# Side-chain edits at a nanobody interface

The starting design is a 119-residue nanobody that sits across several strands and neighbouring helices of its target, a large polyvalent protein associated domain-containing protein from Pseudomonadota.

Target sequence: MATKHFTCAETAKLVRKALKESFPDIKFSVKSSNYSGEASIRLKWIDGPNFKQIKPISKCFKSSYFDGSIDYKGSIYHIMQGQIVRFGADFVLHHRDYSYAAIQKAIDAVYRRFESSFKSIGADKPTLSDYNSGSLWGIRLDGMHDPVHLQVDVFLMKHNDRLNFNKSITAASVIVTHDDGYSRTNGSGISAVPNDL

Starting design: ELQLVESGGGLVQAGGSLTVSCAASGFRLRSYVTGWSRQAPGKERELVAAIENDGYTSYADTVKGRFTISRDNAKNTLYLQMNSLKPEDTAMYYCAKLNVFSDSGGDYWGQGTQVTVSG

Modelled complex:
């Protein structure tokens, strides 16, 4: 059976379907974008699930990866319903926006957690306007490495409104395998250098 | 107001290393998907590396294992460390704020910095 090749647009449809199955009440913008030689899927949503919930679903459809921690390049092979497939996305890019309500909640939580530190430096509770203007990048609490703006962003990034999710049948139908990409000998676990084409 | 200023390009021998930098102003790098694109003479611009607001990185196949994108949030500066450079890496390198929203081709990028790899 021949390898099935998906275009970037066809791959984006699968990503969209998988996300809808897992989070039926969340509106996702899933767009394919092509540059010569580069294909990307660009995913946007507001509030809702966090990146930890989204990336295991969306990254199933990426055609390759790089592990920067060990400087390792690999190819991702996919099997769907017993057939070898190649998805059409070099990049799967994620952007989560936050409503004003979510930002206010994060500000409240940060202030409540660090209230004594704010008082120690004579700073008032941050406002939504302070966050939106970027002025909170200039405020650093005593003993804290990161500015207040980043403290709010960390809370926002982790928050998911305690959202439950369904298992996506579409994502579950994809078997993602890992080719180490290194040369090896038979049975040694060290990849062999393939002959030139 | 919004500016992306690339620097650090130059001439380097094949097999060598170079780091290019991008100073951002008018927005916080950490709040957006940002990255590096390049354009060689006679070729179309291509995205080579991206970093998402949570720090996750992605690379084009042509640079995997050789290039590393990173971000210094305190300096609001984006970096691209390029190792094992090849003549094929010769290009103008652009820092980019990648638009994941409303339209295709709505990315914003700076004036670029030239990287030339001599064999």
């Amino acid at each position: 059976m021949a390898t099935k090749h998906f275009t970037c647009a066809e791959t984006a449809k699968l990503v969209r379907k998988a996300l809808k199955e897992s989070f039926p009440d969340i509106k996702f913008s899933v767009k394919s974008s092509n540059y010569s030689g580069e294909a990307s899927i660009r995913l946007k949503w507001i509030d809702g699930p966090n990146f930890k919930q989204i990336k295991p679903i969306s990254k199933c459809f990426k055609s390759s990866y790089f592990d920067g921690s060990i400087d390792y390049k690999g190819s991702i092979y996919h099997i769907m319903q017993g057939q070898i497939v190649r998805f059409g996305a070099d990049f799967v890019l994620h952007h989560r926006d936050y409503s004003y309500a979510a930002i206010q909640k994060a500000i409240d939580a940060v202030y409540r957690r660090f209230e004594s530190s704010f008082k120690s430096i004579g700073a008032d509770k941050p406002t939504l306007s302070d966050y939106n203007s970027g002025s909170l990048w200039g405020i650093r609490l005593d003993g804290m490495h990161d500015p207040v703006h980043l403290q709010v962003d960390v809370f926002l990034m982790k928050h998911n409104d305690r959202l439950n999710f369904n298992k996506s049948i579409t994502a579950a139908s994809v078997i993602v395998t890992h080719d180490d990409g290194y040369s090896r000998t038979n049975g040694s676990g060290i990849s062999a250098v393939p002959n030139d084409l | 107001e919004l500016q992306l200023v690339e620097s650090g390009g130059g001439l380097v021998q094949a097999g060598g290393s170079l780091t290019v930098s991008c100073a951002a102003s008018g927005f916080r790098l950490r709040s957006y998907v940002t990255g590096w694109s390049r354009q060689a003479p006679g070729k179309e611009r291509e995205l080579v590396a991206a970093i998402e607001n949570d720090g996750y990185t992605s690379y084009a196949d042509t640079v995997k294992g050789r290039f590393t994108i990173s971000r210094d949030n305190a300096k609001n500066t984006l970096y691209l460390q390029m190792n094992s450079l090849k003549p094929e890496d010769t290009a103008m390198y652009y820092c980019a704020k990648l638009n994941v929203f409303s339209d295709s081709g709505g990315d914003y990028w700076g004036q670029g910095t030239q990287v030339t790899v001599s064999g």

All structures, and all judgements of whether an edit strengthens, weakens or preserves binding, are computed rather than measured. Numbering is sequential along each chain and follows no antibody scheme.

In CDR1, the binder's Arg28 and Arg30 lie against target Trp137. In CDR2, Glu52 and Asp54 form salt bridges with target Lys55. CDR3 covers the strands, with Val100 against target Arg42 and His95, Phe101 against target Lys44, and Asp107 paired with target Arg42. The binder's Leu47, Ser58 and Ala60 gather around target Phe91.

## Asparagine in place of Tyr32, threonine in place of Leu98

Asparagine in place of Tyr32 and threonine in place of Leu98 together yield a far looser predicted binder. In the starting design, Tyr32 only grazes target His95, and Leu98 grazes target Arg42 and Leu93. The variant cannot be placed reliably, and such light contacts do not explain the loss. Smaller polar side chains may leave CDR1 and CDR3 less well supported, though neither edit can be blamed alone. The starting design remains the working design.

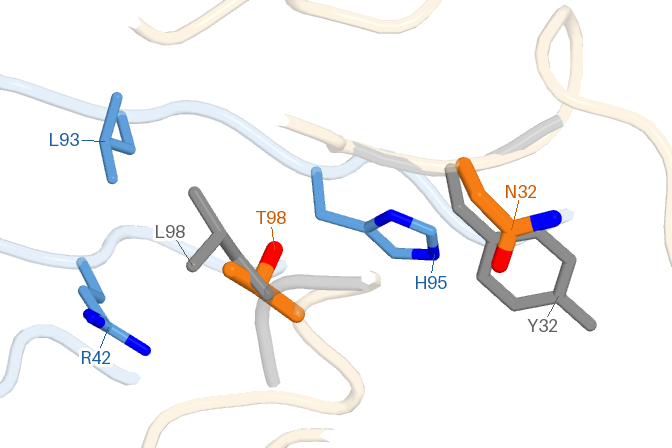
Asparagine in place of Tyr32 and threonine in place of Leu98 are laid onto the earlier pose, with old side chains gray, new ones orange, and target Arg42, Leu93 and His95 blue. Each close-up shows one of several predicted models, with close polar atoms joined by dashes; a bond that most other predictions lack is treated as absent in the text.

## Methionine in place of Val100, tryptophan in place of Phe101

If the binder takes on methionine in place of Val100 and tryptophan in place of Phe101, its engagement with the target is predicted to be greatly enhanced. Met100 keeps valine's contacts with target Arg42 and His95 and extends to Leu93 and His94. Trp101 still lies against target Lys44 and adds His95. Elsewhere, binder Asp61 loses a hydrogen bond to target Ser64 but escapes the like charge of target Asp90.

The flexible methionine and the broader ring probably cover the strands more completely, although their contributions are not separated. Both edits enter the working design.

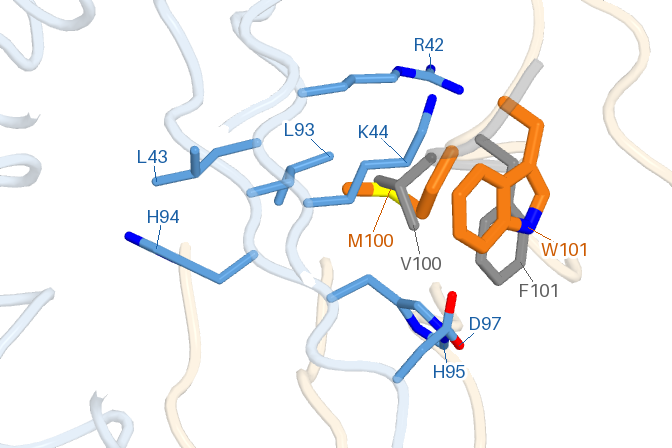
Methionine in place of Val100 and tryptophan in place of Phe101 appear with target Arg42, Lys44, Leu93, His94 and His95.

## Asparagine in place of Ala50

Asparagine in place of Ala50 makes the nanobody bind far worse in the prediction. This CDR2 alanine sits just within reach of target Phe91 and Leu93, and the variant has no dependable pose. A larger polar group plausibly fits poorly beside these hydrophobic residues. Ala50 stays.

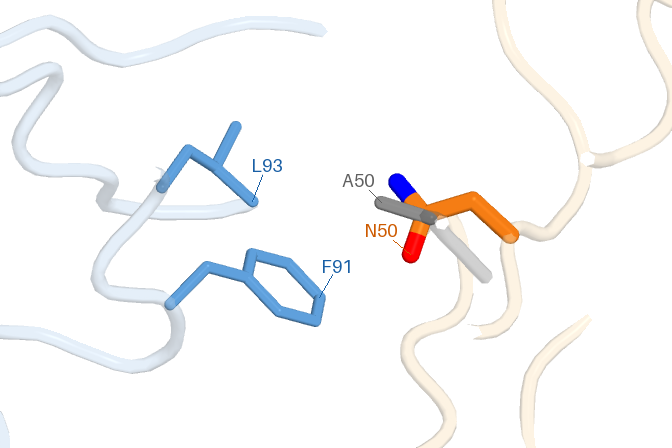
Asparagine in place of Ala50 is shown with target Phe91 and Leu93.

## Glutamine in place of Asn53

Should the binder carry glutamine in place of Asn53, its affinity is expected to rise. Both side chains pack from CDR2 against target Phe51, but glutamine also reaches target His95 and hydrogen-bonds to the backbone of Arg96. The extra methylene apparently carries the same amide group to a partner that asparagine cannot reach. Gln53 joins Met100 and Trp101 in the working design.

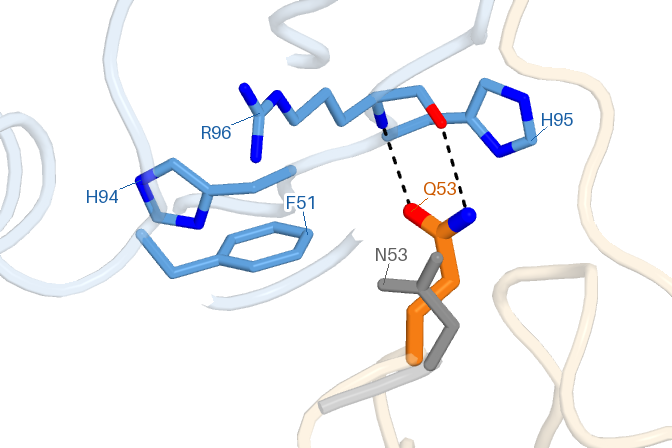
Glutamine in place of Asn53 is shown with target Phe51, His94, His95 and Arg96.

## Glutamate in place of Met100

In comparison with the working design, the variant with glutamate in place of Met100 shows a large loss of predicted affinity. Methionine's packing against target Arg42, Leu93, His94 and His95 disappears as the pose shifts. Glu100 instead meets target Phe51 and forms a salt bridge with Lys59, while binder Arg30, Val33 and Gln53 lose contacts. Despite the nearby arginine, the original site seems to prefer a nonpolar side chain, perhaps because a carboxylate is costly to bury. Met100 is retained.

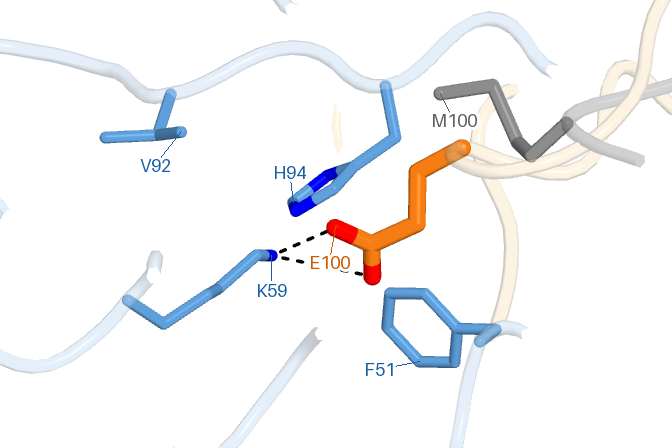
Glutamate in place of Met100 appears with target Phe51, Lys59, Val92 and His94, the old binder laid onto the new pose.

## Valine in place of Tyr32, tyrosine in place of Trp101

Valine in place of Tyr32 and tyrosine in place of Trp101 yield a binder predicted to be roughly equivalent to the working design. Position 32 remains at the fringe of target His95. Tyr101 keeps the contact with target Lys44, packs against Asp97, and hydrogen-bonds to His95 and Asp97. These bonds may compensate for the smaller ring. Neither edit is kept.

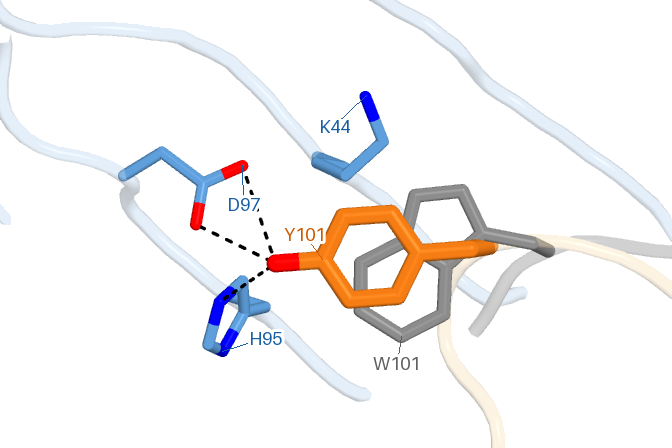
Tyrosine in place of Trp101 is shown with target Lys44, His95 and Asp97.

## Proline in place of Arg28, tyrosine in place of Trp101

With proline in place of Arg28 and tyrosine in place of Trp101, modelled engagement is essentially preserved. Proline gives up arginine's contact with target Trp137, but binder Arg30 now packs against that ring, which may offset the loss. Tyr101 again lies against target Lys44 and hydrogen-bonds to Asp97. The working design is unchanged.

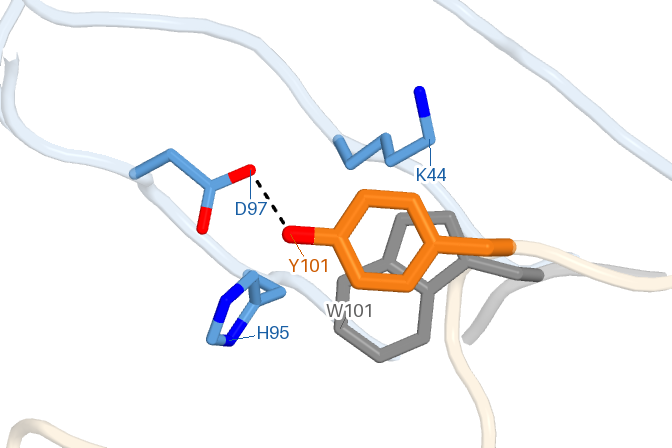
Target Lys44, His95 and Asp97 are drawn with tyrosine in place of the binder's Trp101.

## Serine in place of Glu52

Serine in place of Glu52 makes predicted binding far worse. Glu52 forms a salt bridge with target Lys55, packs against Leu93 and His94, and hydrogen-bonds to both the backbone and the side chain of His94. The variant gives no trustworthy pose. Serine is short and uncharged, so it presumably cannot sustain this network. Glu52 stays.

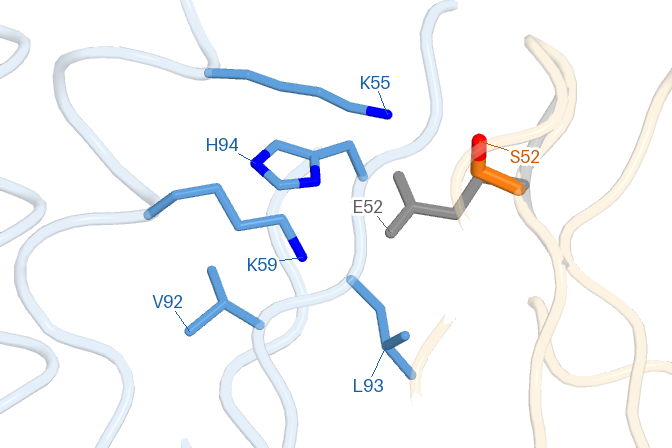
Serine in place of Glu52 is laid onto the earlier pose, with target Lys55, Leu93 and His94 among the residues drawn.

## Glutamate in place of Arg30

Should the binder carry glutamate in place of Arg30, its affinity is expected to hold about steady. In the working design, Arg30 packs against target Leu150 and forms a salt bridge with Asp153. Glutamate puts a like charge near that aspartate, but hydrogen-bonds to target Trp137 and His149. Both it and binder Asn73 also pack against Trp137. The new contacts may balance the charge reversal, or the salt bridge may contribute little. The edit is not adopted.

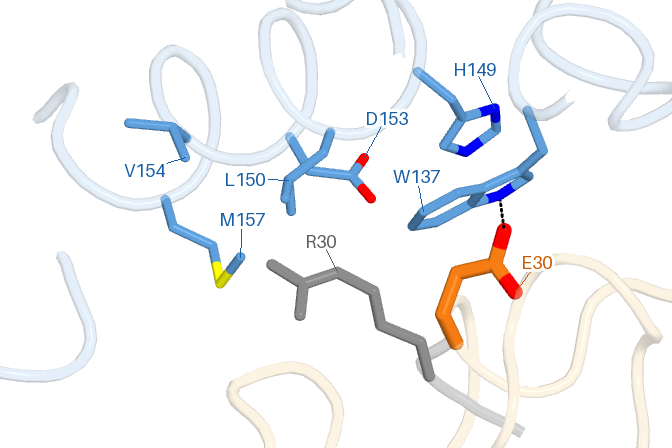
Glutamate in place of Arg30 appears with target Trp137, His149, Leu150 and Asp153.

## Lysine in place of Arg30, phenylalanine in place of Leu98

Relative to the working design, lysine in place of Arg30 with phenylalanine in place of Leu98 shows little change in computed affinity. Lys30 keeps the contact with target Leu150 without the salt bridge to Asp153, again suggesting that this pairing is dispensable. Phe98 only brushes target Arg42, so its ring adds little to the interface. Neither edit is carried forward.

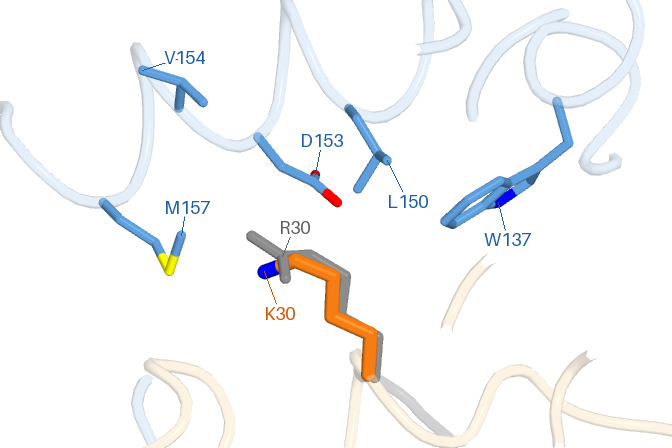
Lysine in place of Arg30 appears with target Trp137, Leu150 and Asp153.

## Leucine in place of Arg28, aspartate in place of Ser102

Leucine in place of Arg28 and aspartate in place of Ser102 yield a binder of about the same predicted strength. Position 28 moves from target Trp137 to Gly134. Binder Arg30 leaves target Leu150 and, along with binder Asn73, takes up contact with Trp137. Ser102 only skims target Lys31, and aspartate finds no lasting partner despite its complementary charge. Contacts seem merely to be redistributed, and the working design stands.

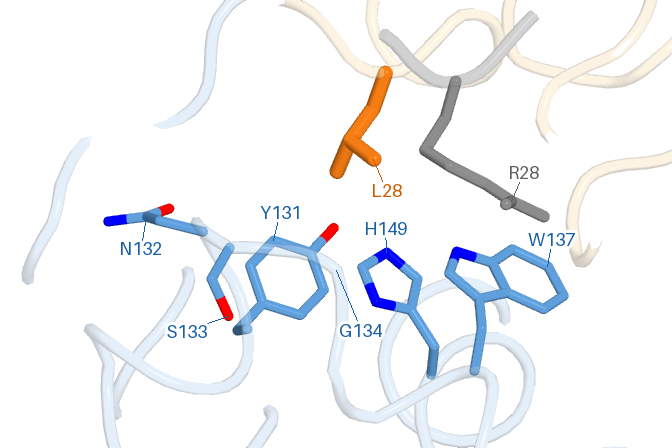
Leucine in place of Arg28 appears with target Gly134, Trp137 and nearby residues.

## Phenylalanine in place of Arg30

If the binder takes on phenylalanine in place of Arg30, its engagement is predicted to be largely preserved. The ring keeps the contact with target Leu150 and also lies against Trp137, Asp153 and Met157, while the salt bridge is lost. Broader packing on this helical surface appears to be worth about as much as the charge pair. Arg30 remains.

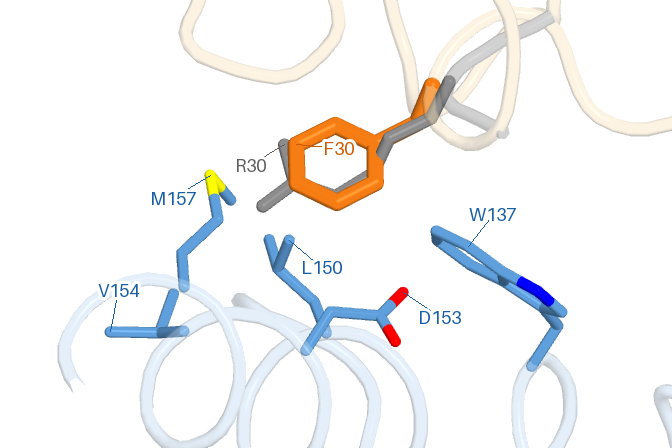
Phenylalanine in place of Arg30 is shown with target Trp137, Leu150, Asp153 and Met157.

## Lysine in place of Arg28, serine in place of Tyr59

Lysine in place of Arg28 and serine in place of Tyr59 make no appreciable difference to modelled binding. Lysine, also long and positive, lies against target Trp137 as arginine does. Position 59 has only marginal contact with target Phe91 in either form, which may be why the ring is not missed. Both edits are set aside.

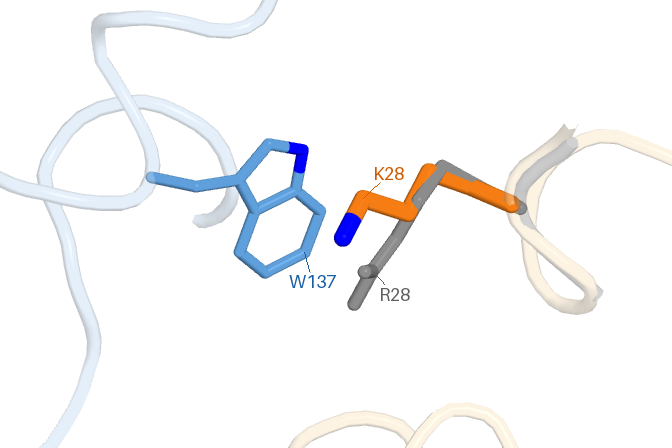
Lysine in place of Arg28 is shown with target Trp137.

## Histidine in place of Ala50

Should the binder carry histidine in place of Ala50, its affinity is expected to fall sharply. Alanine lightly touches target Leu93, whereas the variant adopts a different pose in which histidine has no stable target contact. Together with the asparagine result, this suggests that the original pose leaves little room at position 50. Alanine is kept.

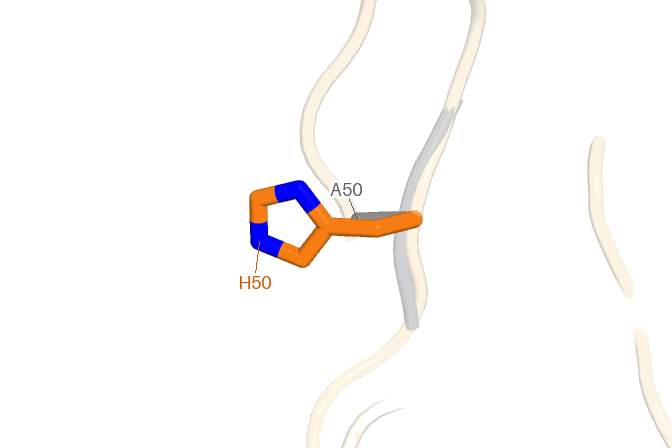
Histidine in place of Ala50 is shown with the old binder laid onto the new pose and no target residue near enough to draw.

## Aspartate in place of Glu52, tyrosine in place of Asp54

Compared with the working design, the variant with aspartate in place of Glu52 and tyrosine in place of Asp54 shows a large loss of computed affinity. Both original residues pair with target Lys55, and Asp54 also packs against target Phe51. No reliable pose emerges. The shorter Asp52 may fail to reach target His94, and Tyr54 removes a negative charge, but either edit or both could be responsible. Neither is kept.

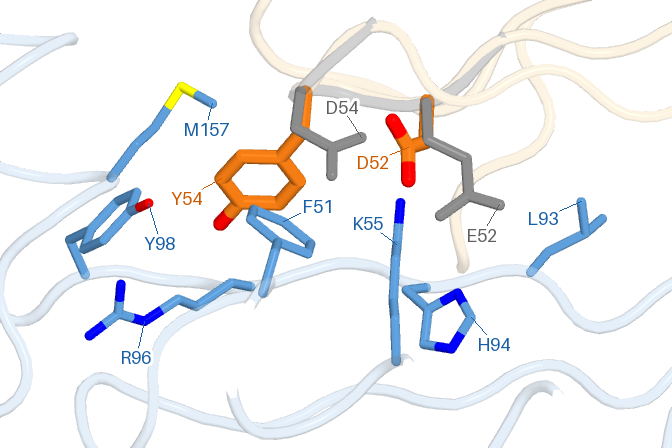
Aspartate in place of Glu52 and tyrosine in place of Asp54 are laid onto the earlier pose beside target Phe51, Lys55, Leu93 and His94.

## Tyrosine in place of Trp101, glycine in place of Ser102

Tyrosine in place of Trp101 and glycine in place of Ser102 yield a binder predicted to be about level with the working design. Tyr101 keeps the packing against target Lys44 and hydrogen-bonds to His95 and Asp97. Position 102 exchanges a faint contact with target Lys31 for one with Arg42. Binder Ser104 gains contacts with target Ser33 and Tyr35, as does binder Tyr56 with target Lys55. The contacts do not explain why these additions bring no gain, and the edits are not adopted.

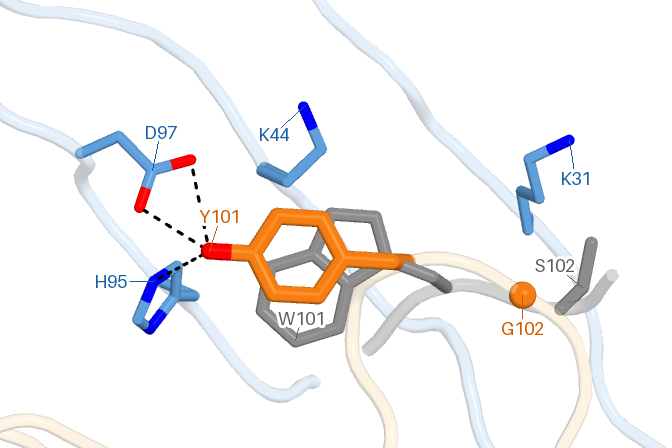
Tyrosine in place of Trp101 and glycine in place of Ser102 appear with target Lys31, Lys44, His95 and Asp97.

## Methionine in place of Val33

If the binder takes on methionine in place of Val33, its predicted engagement stays about the same. Valine packs from CDR1 against target Leu93, and methionine extends to His94 and His95. The pose shifts, however, and binder Met100 loses those same target residues. The methionines appear to compete for one surface. Val33 is retained.

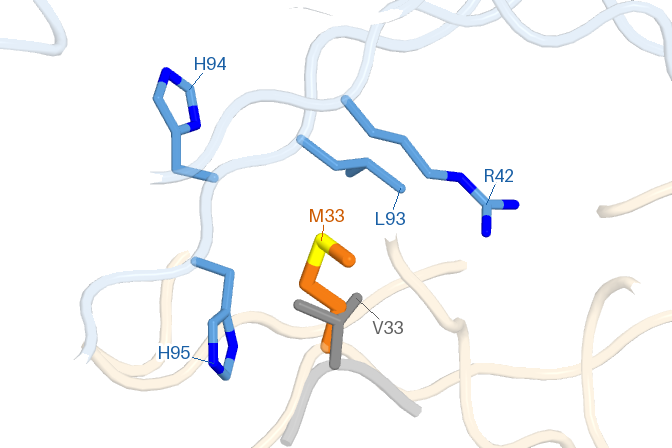
Methionine in place of Val33 is shown with target Arg42, Leu93, His94 and His95.

## The final design and the target's preferences

The best design overall carries methionine in place of Val100, tryptophan in place of Phe101 and glutamine in place of Asn53. Its interface is modelled with confidence, and it is predicted to bind far better than the starting design.

Final design: ELQLVESGGGLVQAGGSLTVSCAASGFRLRSYVTGWSRQAPGKERELVAAIEQDGYTSYADTVKGRFTISRDNAKNTLYLQMNSLKPEDTAMYYCAKLNMWSDSGGDYWGQGTQVTVSG

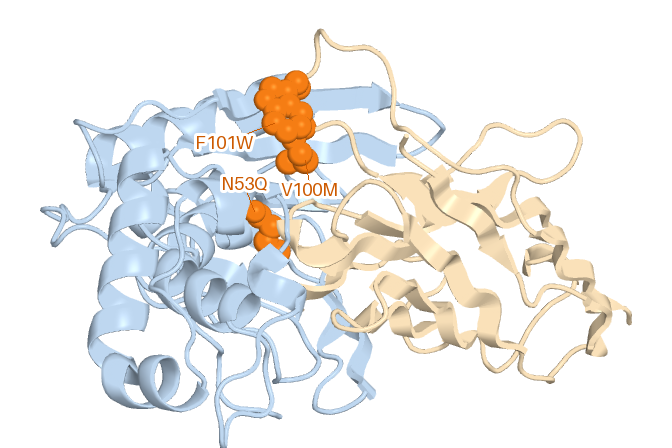
The final complex is shown with the target pale blue, the binder pale orange, and the side chains that differ from the start as orange spheres.

The predictions favor a binder that covers the target strand around Leu93, His94 and His95 while pairing with target Lys55. In CDR2, this means glutamate at 52 for charge and hydrogen bonding, glutamine at 53 to reach the target backbone, and a small alanine at 50. Aspartate at 54 is prudent to keep, although it is not tested alone. In CDR3, they favor the long, nonpolar methionine at 100 together with tryptophan at 101, where tyrosine appears comparable. Binder positions 28 and 30 accept varied chemistry without predicted gain.

The predictions argue against larger side chains at 50, a shortened side chain at 52, a negative charge at 100, and small polar residues at 32 and 98 together. New contacts offer little predicted benefit when they displace those the binder already makes.